# Redesigning a nanobody against the Globin-2 B chain

An aspartate on a helix of the Globin-2 B chain from Anadara inaequivalvis marked the site for this nanobody. Beside it lay a patch of leucine, methionine and valine, bordered by a loop tyrosine and more aspartates.

Target sequence: SKVAELANAVVSNADQKDLLRMSWGVLSVDMEGTGLMLMANLFKTSPSAKGKFARLGDVSAGKDNSKLRGHSITLMYALQNFVDALDDVERLKCVVEKFAVNHINRQISADEFGEIVGPLRQTLKARMGNYFDEDTVSAWASLVAVVQASL

Starting nanobody: EVQLLESGGGEVQPGGSLRLSCAASGFTLGDYPISWYRQAPGKQREWVSYIALIDFTSYAESVKGRFTISRDNAKNTLYLQMSSLRAEDTAVYYCAKARRPSSFRRSADYFDVWGQGTLVTVKP

Folding the sequences together gives this model.
């Protein structure tokens, strides 16, 4: 399948996996703060996404919006699960497909989910500074593509 | 001047252990990915391990579980603890500094400063 093909490509690329694991180590020092930053960056670039989160109240309030905080940390734990599965193609498929079911139920399309790559680039730049590399963004985009194929 | 100097090589019996050191000068070792490579007689140089930002470590499959890379930032020194050594581990071992802080790659093309190497011989 397309999901299996893309997941296998990620699992078999040693440099890409190192980029994912190292960058995740940096991002996950502050799970909630990084998650809020990622969501804020997403709302700046995607009116569609911002609109779908309007029921959480004032999403521009950041850490002062407890529903947004909850969503942001849940997203970060999902990303943690993807990173933890990088050596096991069947596990990666499983965690991605479970995550994708939740997004299908909320009518989030593959193209809409793909909009996260730009905000993720900005978050990576902010957290990594001199250690930022565009190949790290490409590695994350490859993981996002596995999710997109499941949607 | 940016320099790396390896030491700690020697002869060892199969199953034995050695600890290699790589002393860095002219730069802060903790600011860059630093790799160990090795080259056996008649073979191409191969990547062994690197340590990078936030002590992220990565290993070649052939040494995983037997070798441990580490560093002491106060001494500006990189280490490779080798255990369960095998005849195929016989090689000259080099440490190398990545060209940029963001170079999290295994290919030697990303490394610009190399030590002279230290010989490890695992007896047959």
């Amino acid at each position: 399948s397309k999901v299996a093909e893309l997941a296998n490509a990620v699992v078999s690329n040693a440099d890409q996996k190192d980029l994912l694991r190292m960058s995740w180590g940096v991002l996950s020092v502050d799970m909630e703060g990084t998650g809020l930053m990622l969501m804020a960056n997403l709302f700046k670039t995607s009116p569609s996404a911002k609109g779908k989160f309007a029921r959480l109240g004032d999403v521009s309030a950041g850490k002062d919006n407890s529903k947004l905080r909850g969503h942001s940390i849940t997203l970060m734990y999902a990303l943690q699960n993807f990173v933890d599965a990088l050596d096991d193609v069947e596990r990666l498929k499983c965690v991605v497909e479970k995550f994708a079911v939740n997004h299908i139920n909320r009518q989030i399309s593959a193209d809409e989910f793909g909009e996260i790559v730009g905000p993720l680039r900005q978050t990576l730049k902010a957290r990594m500074g001199n250690y930022f590399d565009e190949d790290t963004v490409s590695a994350w985009a490859s993981l996002v593509a596995v999710v997109q194929a499941s949607l | 001047e940016v320099q790396l100097l390896e030491s700690g090589g020697g002869e060892v019996q199969p199953g034995g252990s050695l600890r290699l050191s790589c002393a860095a000068s002219g730069f802060t070792l903790g600011d860059y990915p630093i790799s160990w490579y090795r080259q056996a007689p008649g073979k191409q140089r191969e990547w062994v391990s690197y340590i990078a930002l936030i002590d992220f470590t990565s290993y070649a499959e052939s040494v995983k579980g037997r070798f441990t890379i580490s560093r002491d930032n106060a001494k500006n020194t990189l280490y490779l603890q080798m255990s369960s050594l095998r005849a195929e581990d016989t090689a000259v071992y080099y440490c190398a500094k990545a060209r940029r802080p963001s170079s999290f790659r295994r290919s030697a093309d990303y490394f610009d400063v190399w030590g002279q190497g230290t010989l490890v011989t695992v007896k047959p």

Every structure and every shift in binding described here came from computation, with nothing measured. Residues are numbered sequentially along each chain, not by an antibody scheme.

In the starting model, the binder's Y50, S58 and R106 converged on that aspartate, D18. Binder residues L53, I54, F56 and F104 covered the nonpolar patch, while P101 and S102 lay against the target's Y131. Each step mutated the current lead, initially this design.

## Step 1: L29F/R105K

L29F/R105K left predicted binding unchanged and was not kept. Position 29 in CDR1 had no lasting target contact with either side chain. In CDR3, the lysine kept the arginine's salt bridge to target D135 but lost the one to D133. New contacts, including binder D31 to target Y131 and binder R106 to target D15, may have compensated.

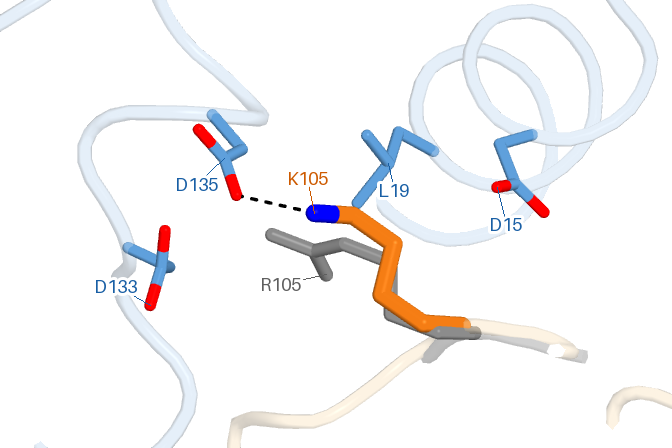
R105K, with the old side chain in gray, the new one in orange, and target residues D15, L19, D133 and D135 in blue. The close-ups each come from a single predicted structure, whose polar contacts are dashed; the text follows the consensus of the predictions, so the two can differ.

## Step 2: G30F/S102M

Predicted affinity fell sharply with G30F/S102M. The methionine spread from the target's Y131 onto N130 and F132, but binder P101 came off Y131, and F30 found no steady partner. Crowding at this target loop was plausible, though neither mutation was tested alone.

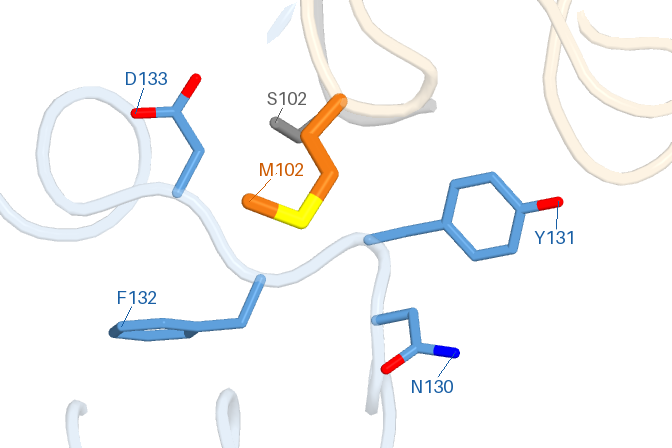
S102M beside target residues N130, Y131, F132 and D133.

## Step 3: Y50V

Y50V ranked slightly higher and became the current lead. This CDR2 tyrosine had rested on the target's D18 and hydrogen-bonded to it, contacts the valine gave up. Binder F104 left target Y131 and gained D18, while binder R105 settled against target D15. The smaller residue may have allowed CDR3 to seat a little better.

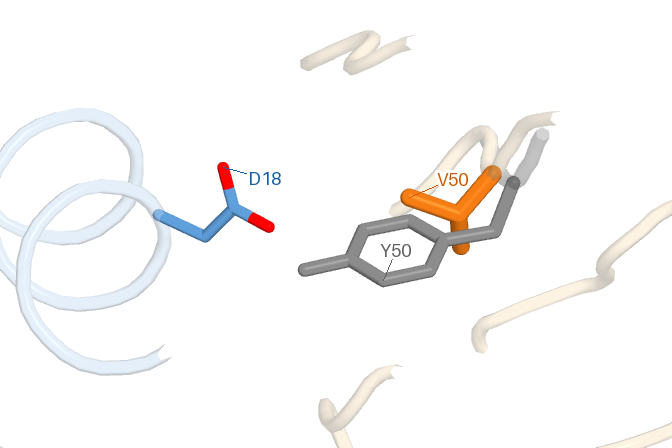
Y50V near the target's D18.

## Step 4: S102G

S102G improved predicted binding and was carried forward with Y50V. The serine had leaned on target Y131, whereas glycine only grazed it and the surrounding surface. Binder R100 gained salt bridges to target D133 and D135, and binder D31 a hydrogen bond to Y131, although binder R105 lost its bridge to D133. Glycine's small size and backbone freedom probably let CDR3 fit this acidic edge more closely.

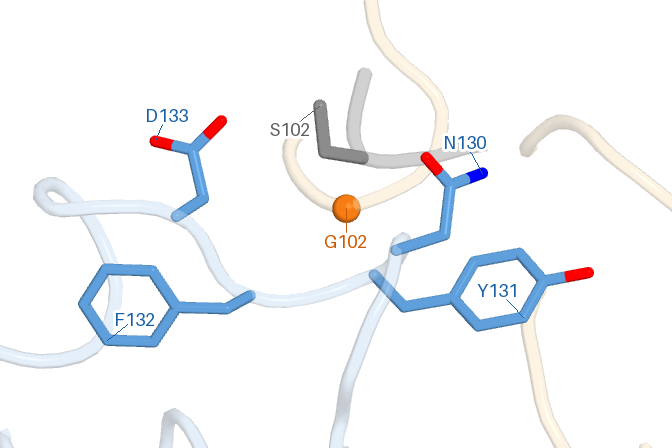
S102G with target residues N130, Y131, F132 and D133.

## Step 5: F104L

With F104L, predicted affinity held level, and the lead stood. Leucine covered the same target residues as phenylalanine, D18, L19 and M22, suggesting that this CDR3 position did not need a ring. Hydrogen bonds from binder D31 and S103 disappeared at no evident net cost.

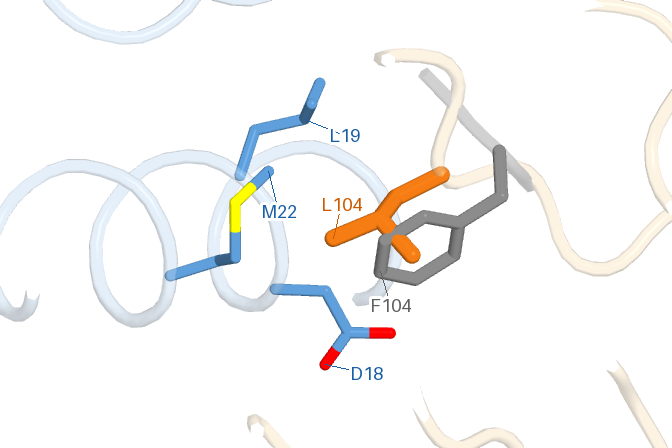
F104L against the target's D18, L19 and M22.

## Step 6: S103R/F104L

S103R/F104L reduced predicted binding. Arginine replaced the serine's packing and hydrogen bonding with salt bridges to target D133 and D135, but binder R100 lost its own bridge to D135. L104 kept the same partners and had been neutral alone, which pointed to S103R. The added arginine may have competed for acids that were already paired.

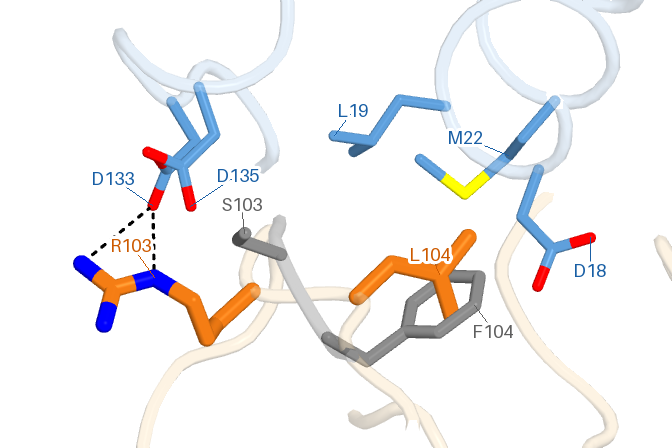
S103R/F104L with target residues D18, L19, M22, D133 and D135.

## Step 7: S58K/Y110L

S58K/Y110L ranked far below the current lead. Binder S58 had hydrogen-bonded to target D18, while binder Y110 had no regular contact. The mutant could not be placed reliably on the target, so there were no new contacts to interpret, and the blame could not be divided.

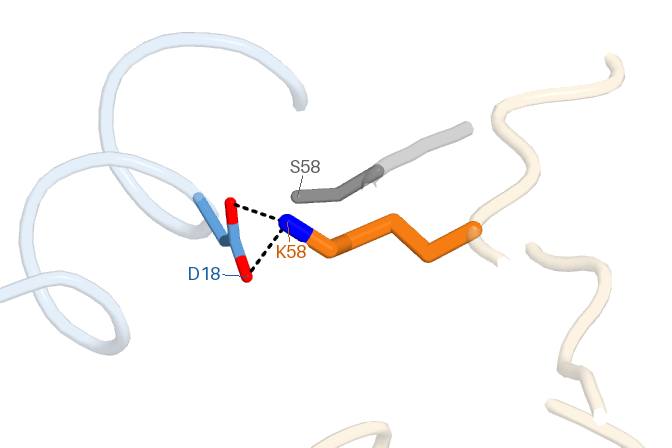
S58K and the target's D18.

## Step 8: D31E

Predicted binding was essentially unchanged by D31E, which was set aside. The CDR1 aspartate had hydrogen-bonded to target Y131, and the longer glutamate merely brushed it. That bond apparently contributed little.

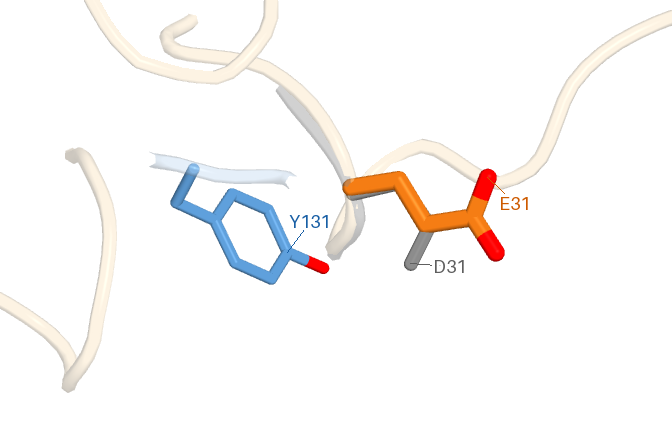
D31E beside the target's Y131.

## Step 9: D31F

D31F ranked alongside the current lead without replacing it. The ring gave up the hydrogen bond and hardly reached target Y131, and binder L53 lost contact with target V26. Tolerance of both an acid and an aromatic suggested that position 31 was peripheral.

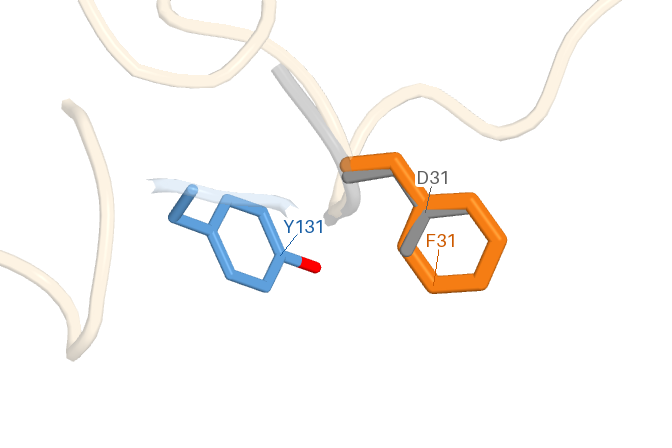
D31F beside the target's Y131.

## Step 10: S58N

S58N made no appreciable difference to predicted affinity, and serine stayed. Asparagine preserved the hydrogen bond to target D18, so another small, neutral, polar side chain seemed able to do the same job.

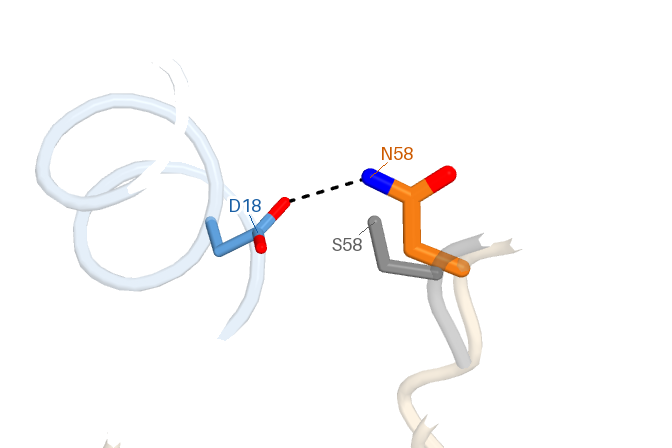
S58N near the target's D18.

## Step 11: F56T

F56T was predicted to destabilize the complex greatly. The CDR2 phenylalanine had spanned the target's D18, R21 and M22, and threonine no longer reached D18. Binder A52 gained contact with M22, but binder F104 lost it, and binder R105 lost its salt bridge to target D135. The broad ring probably both covered the helix and supported neighbouring contacts.

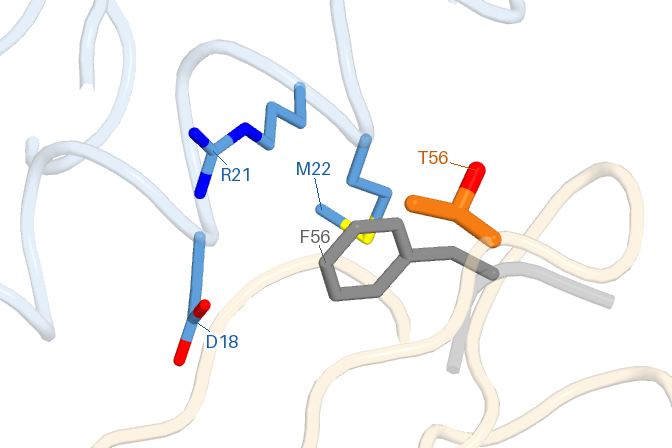
F56T against target residues D18, R21 and M22.

## Step 12: G102R/F104Y

Predicted binding was weaker with G102R/F104Y. The arginine lay along target N130 and Y131 and hydrogen-bonded to the N130 backbone. The tyrosine gained a hydrogen bond to target D18 but abandoned L19 and M22, and binder L53 and I54 both left target V26. Lost nonpolar packing may have outweighed the new polar contacts, though either mutation could have been responsible.

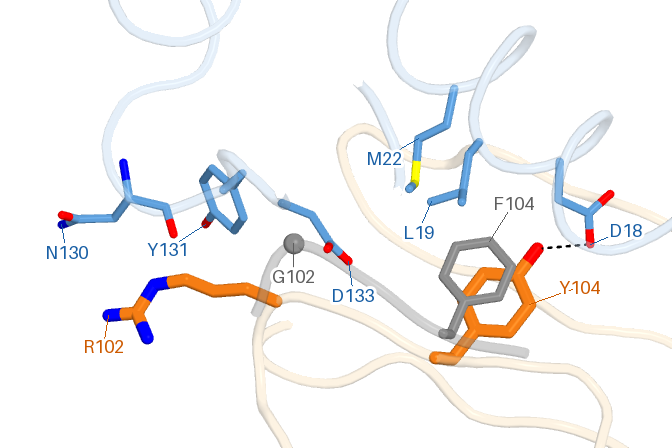
G102R/F104Y with the target's D18, L19, M22, N130, Y131 and D133.

## Step 13: F56H/R106M

F56H/R106M ranked lower than the current lead. Histidine retained the phenylalanine's partners and added a hydrogen bond to target D18. Methionine kept the backbone hydrogen bond to target D15 but lost the arginine's salt bridge to D18 and its contact with A14. Binder F104 also slipped off target M22. The missing charge was a plausible cause, but the pairing left that unproven.

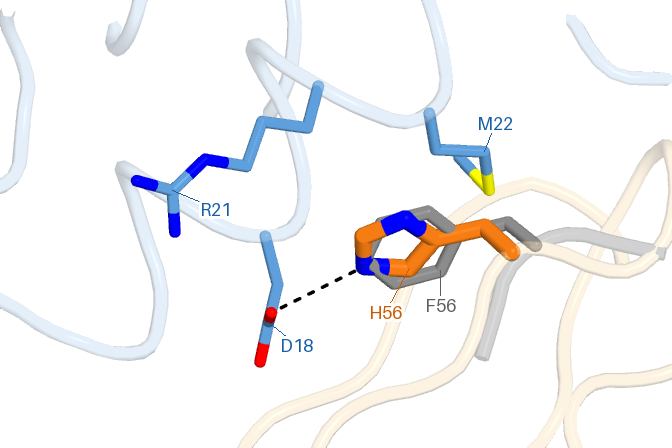
F56H with target residues D18, R21 and M22.

## Step 14: G30L

G30L had no clear effect on predicted binding and was dropped. Glycine had only skimmed target Y131, and leucine made no stable contact, so the added bulk apparently lay outside the interface.

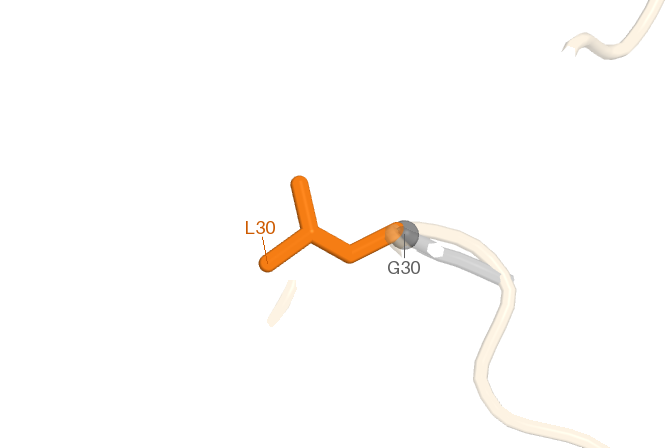
G30L, with no target residue near enough to be drawn.

## Step 15: S58R

Predicted affinity fell steeply with S58R. The hydrogen bond to target D18 vanished, and the new arginine lay against the target's R21, bringing like charges together. Binder F56 also lost D18, and binder L53 lost target V26. Repulsion and bulk were the likely causes, consistent with the tolerated asparagine and the poor showing of the lysine-containing pair.

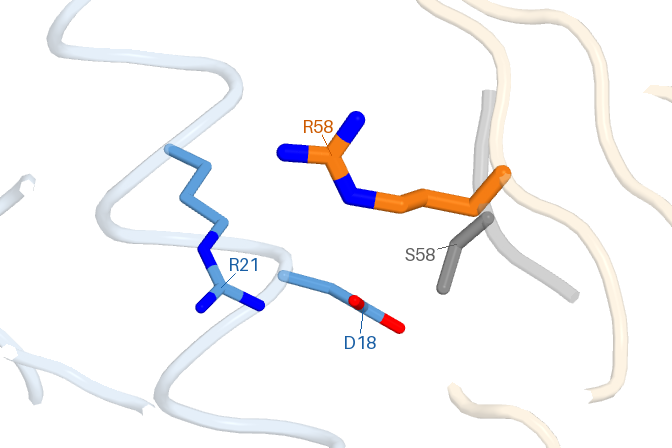
S58R beside the target's D18 and R21.

## Step 16: S58R/R106H

S58R/R106H gave much weaker predicted binding. Both original side chains had engaged target D18, and no trustworthy arrangement of the mutant complex emerged. Since S58R alone had caused a large loss, this step revealed little about the histidine.

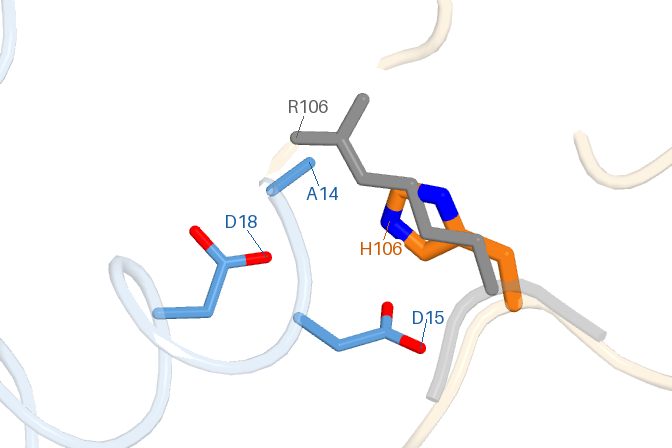
R106H with target residues A14, D15 and D18.

## Step 17: R106K

R106K ranked far lower, despite conserving the charge. Arginine had touched target A14, made a backbone hydrogen bond to D15 and formed a salt bridge with D18. The lysine variant's placement was too uncertain to assign contacts. Arginine's reach and flat guanidinium group may have mattered, although the contacts did not explain why the pair containing R106M suffered less.

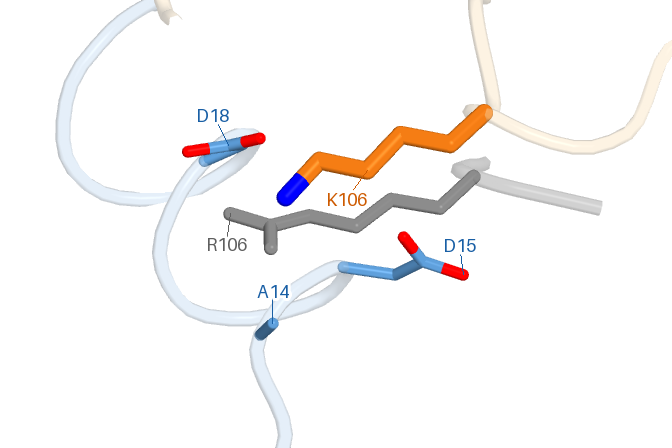
R106K with target residues A14, D15 and D18.

## Step 18: L53F/F104L

Predicted binding was slightly stronger with L53F/F104L, which became the current lead. In CDR2, F53 kept the target's V26 and Y131 but gave up M22. L104 held target D18, L19 and M22, while binder S103 lost its contacts with target D133 and D135. Because F104L alone had been neutral, the gain probably came from L53F or the combination, but no new contact accounted for it.

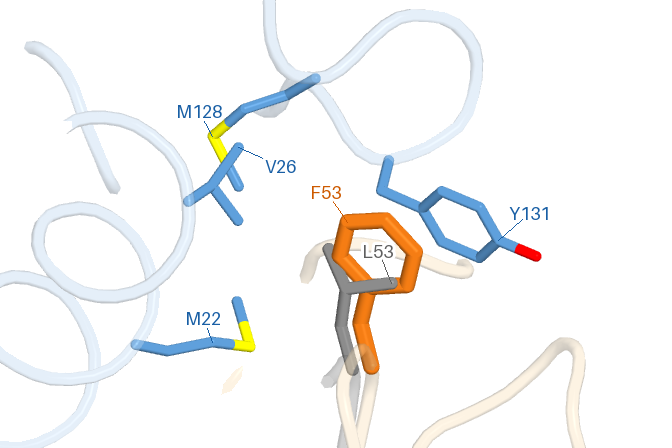
L53F among the target's M22, V26, M128 and Y131.

## Y50V/L53F/S102G/F104L

The best design overall combined these mutations from steps 3, 4 and 18. It ranked far above the start, and its interface was predicted with confidence.

Final nanobody: EVQLLESGGGEVQPGGSLRLSCAASGFTLGDYPISWYRQAPGKQREWVSVIAFIDFTSYAESVKGRFTISRDNAKNTLYLQMSSLRAEDTAVYYCAKARRPGSLRRSADYFDVWGQGTLVTVKP

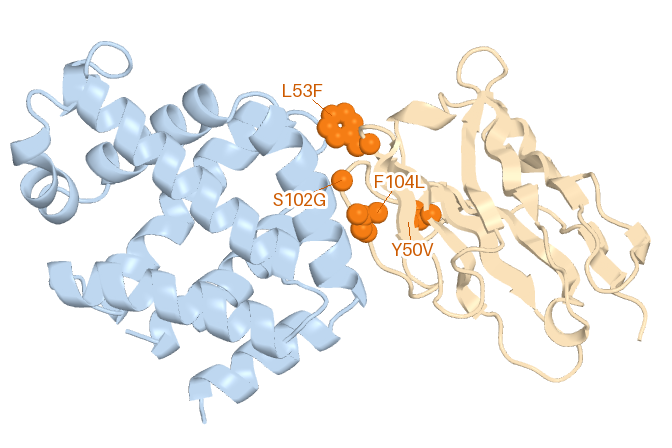
The whole final complex, with the target in pale blue, the binder in pale orange and the side chains that differ from the start as orange spheres.

## What the target wanted from a binder

Around the target's D18, the predictions favored a binder with arginine at 106, phenylalanine at 56 and a small, neutral hydrogen-bond donor, serine or asparagine, at 58. Valine was slightly preferred to tyrosine at 50. Over the target's L19, M22, V26 and Y131, they favored nonpolar cover from binder F53, I54, P101 and either leucine or phenylalanine at 104. Glycine did best at 102, with binder R100 and R105 pairing with the acidic edge formed by the target's D133 and D135.

The clearest mutations to avoid were F56T, R106K and a long cation at 58, next to the target's R21. Large residues at 102 and an extra arginine at 103 also looked unfavorable, though these were seen only in paired mutations. The changes tried in CDR1 offered no predicted gain.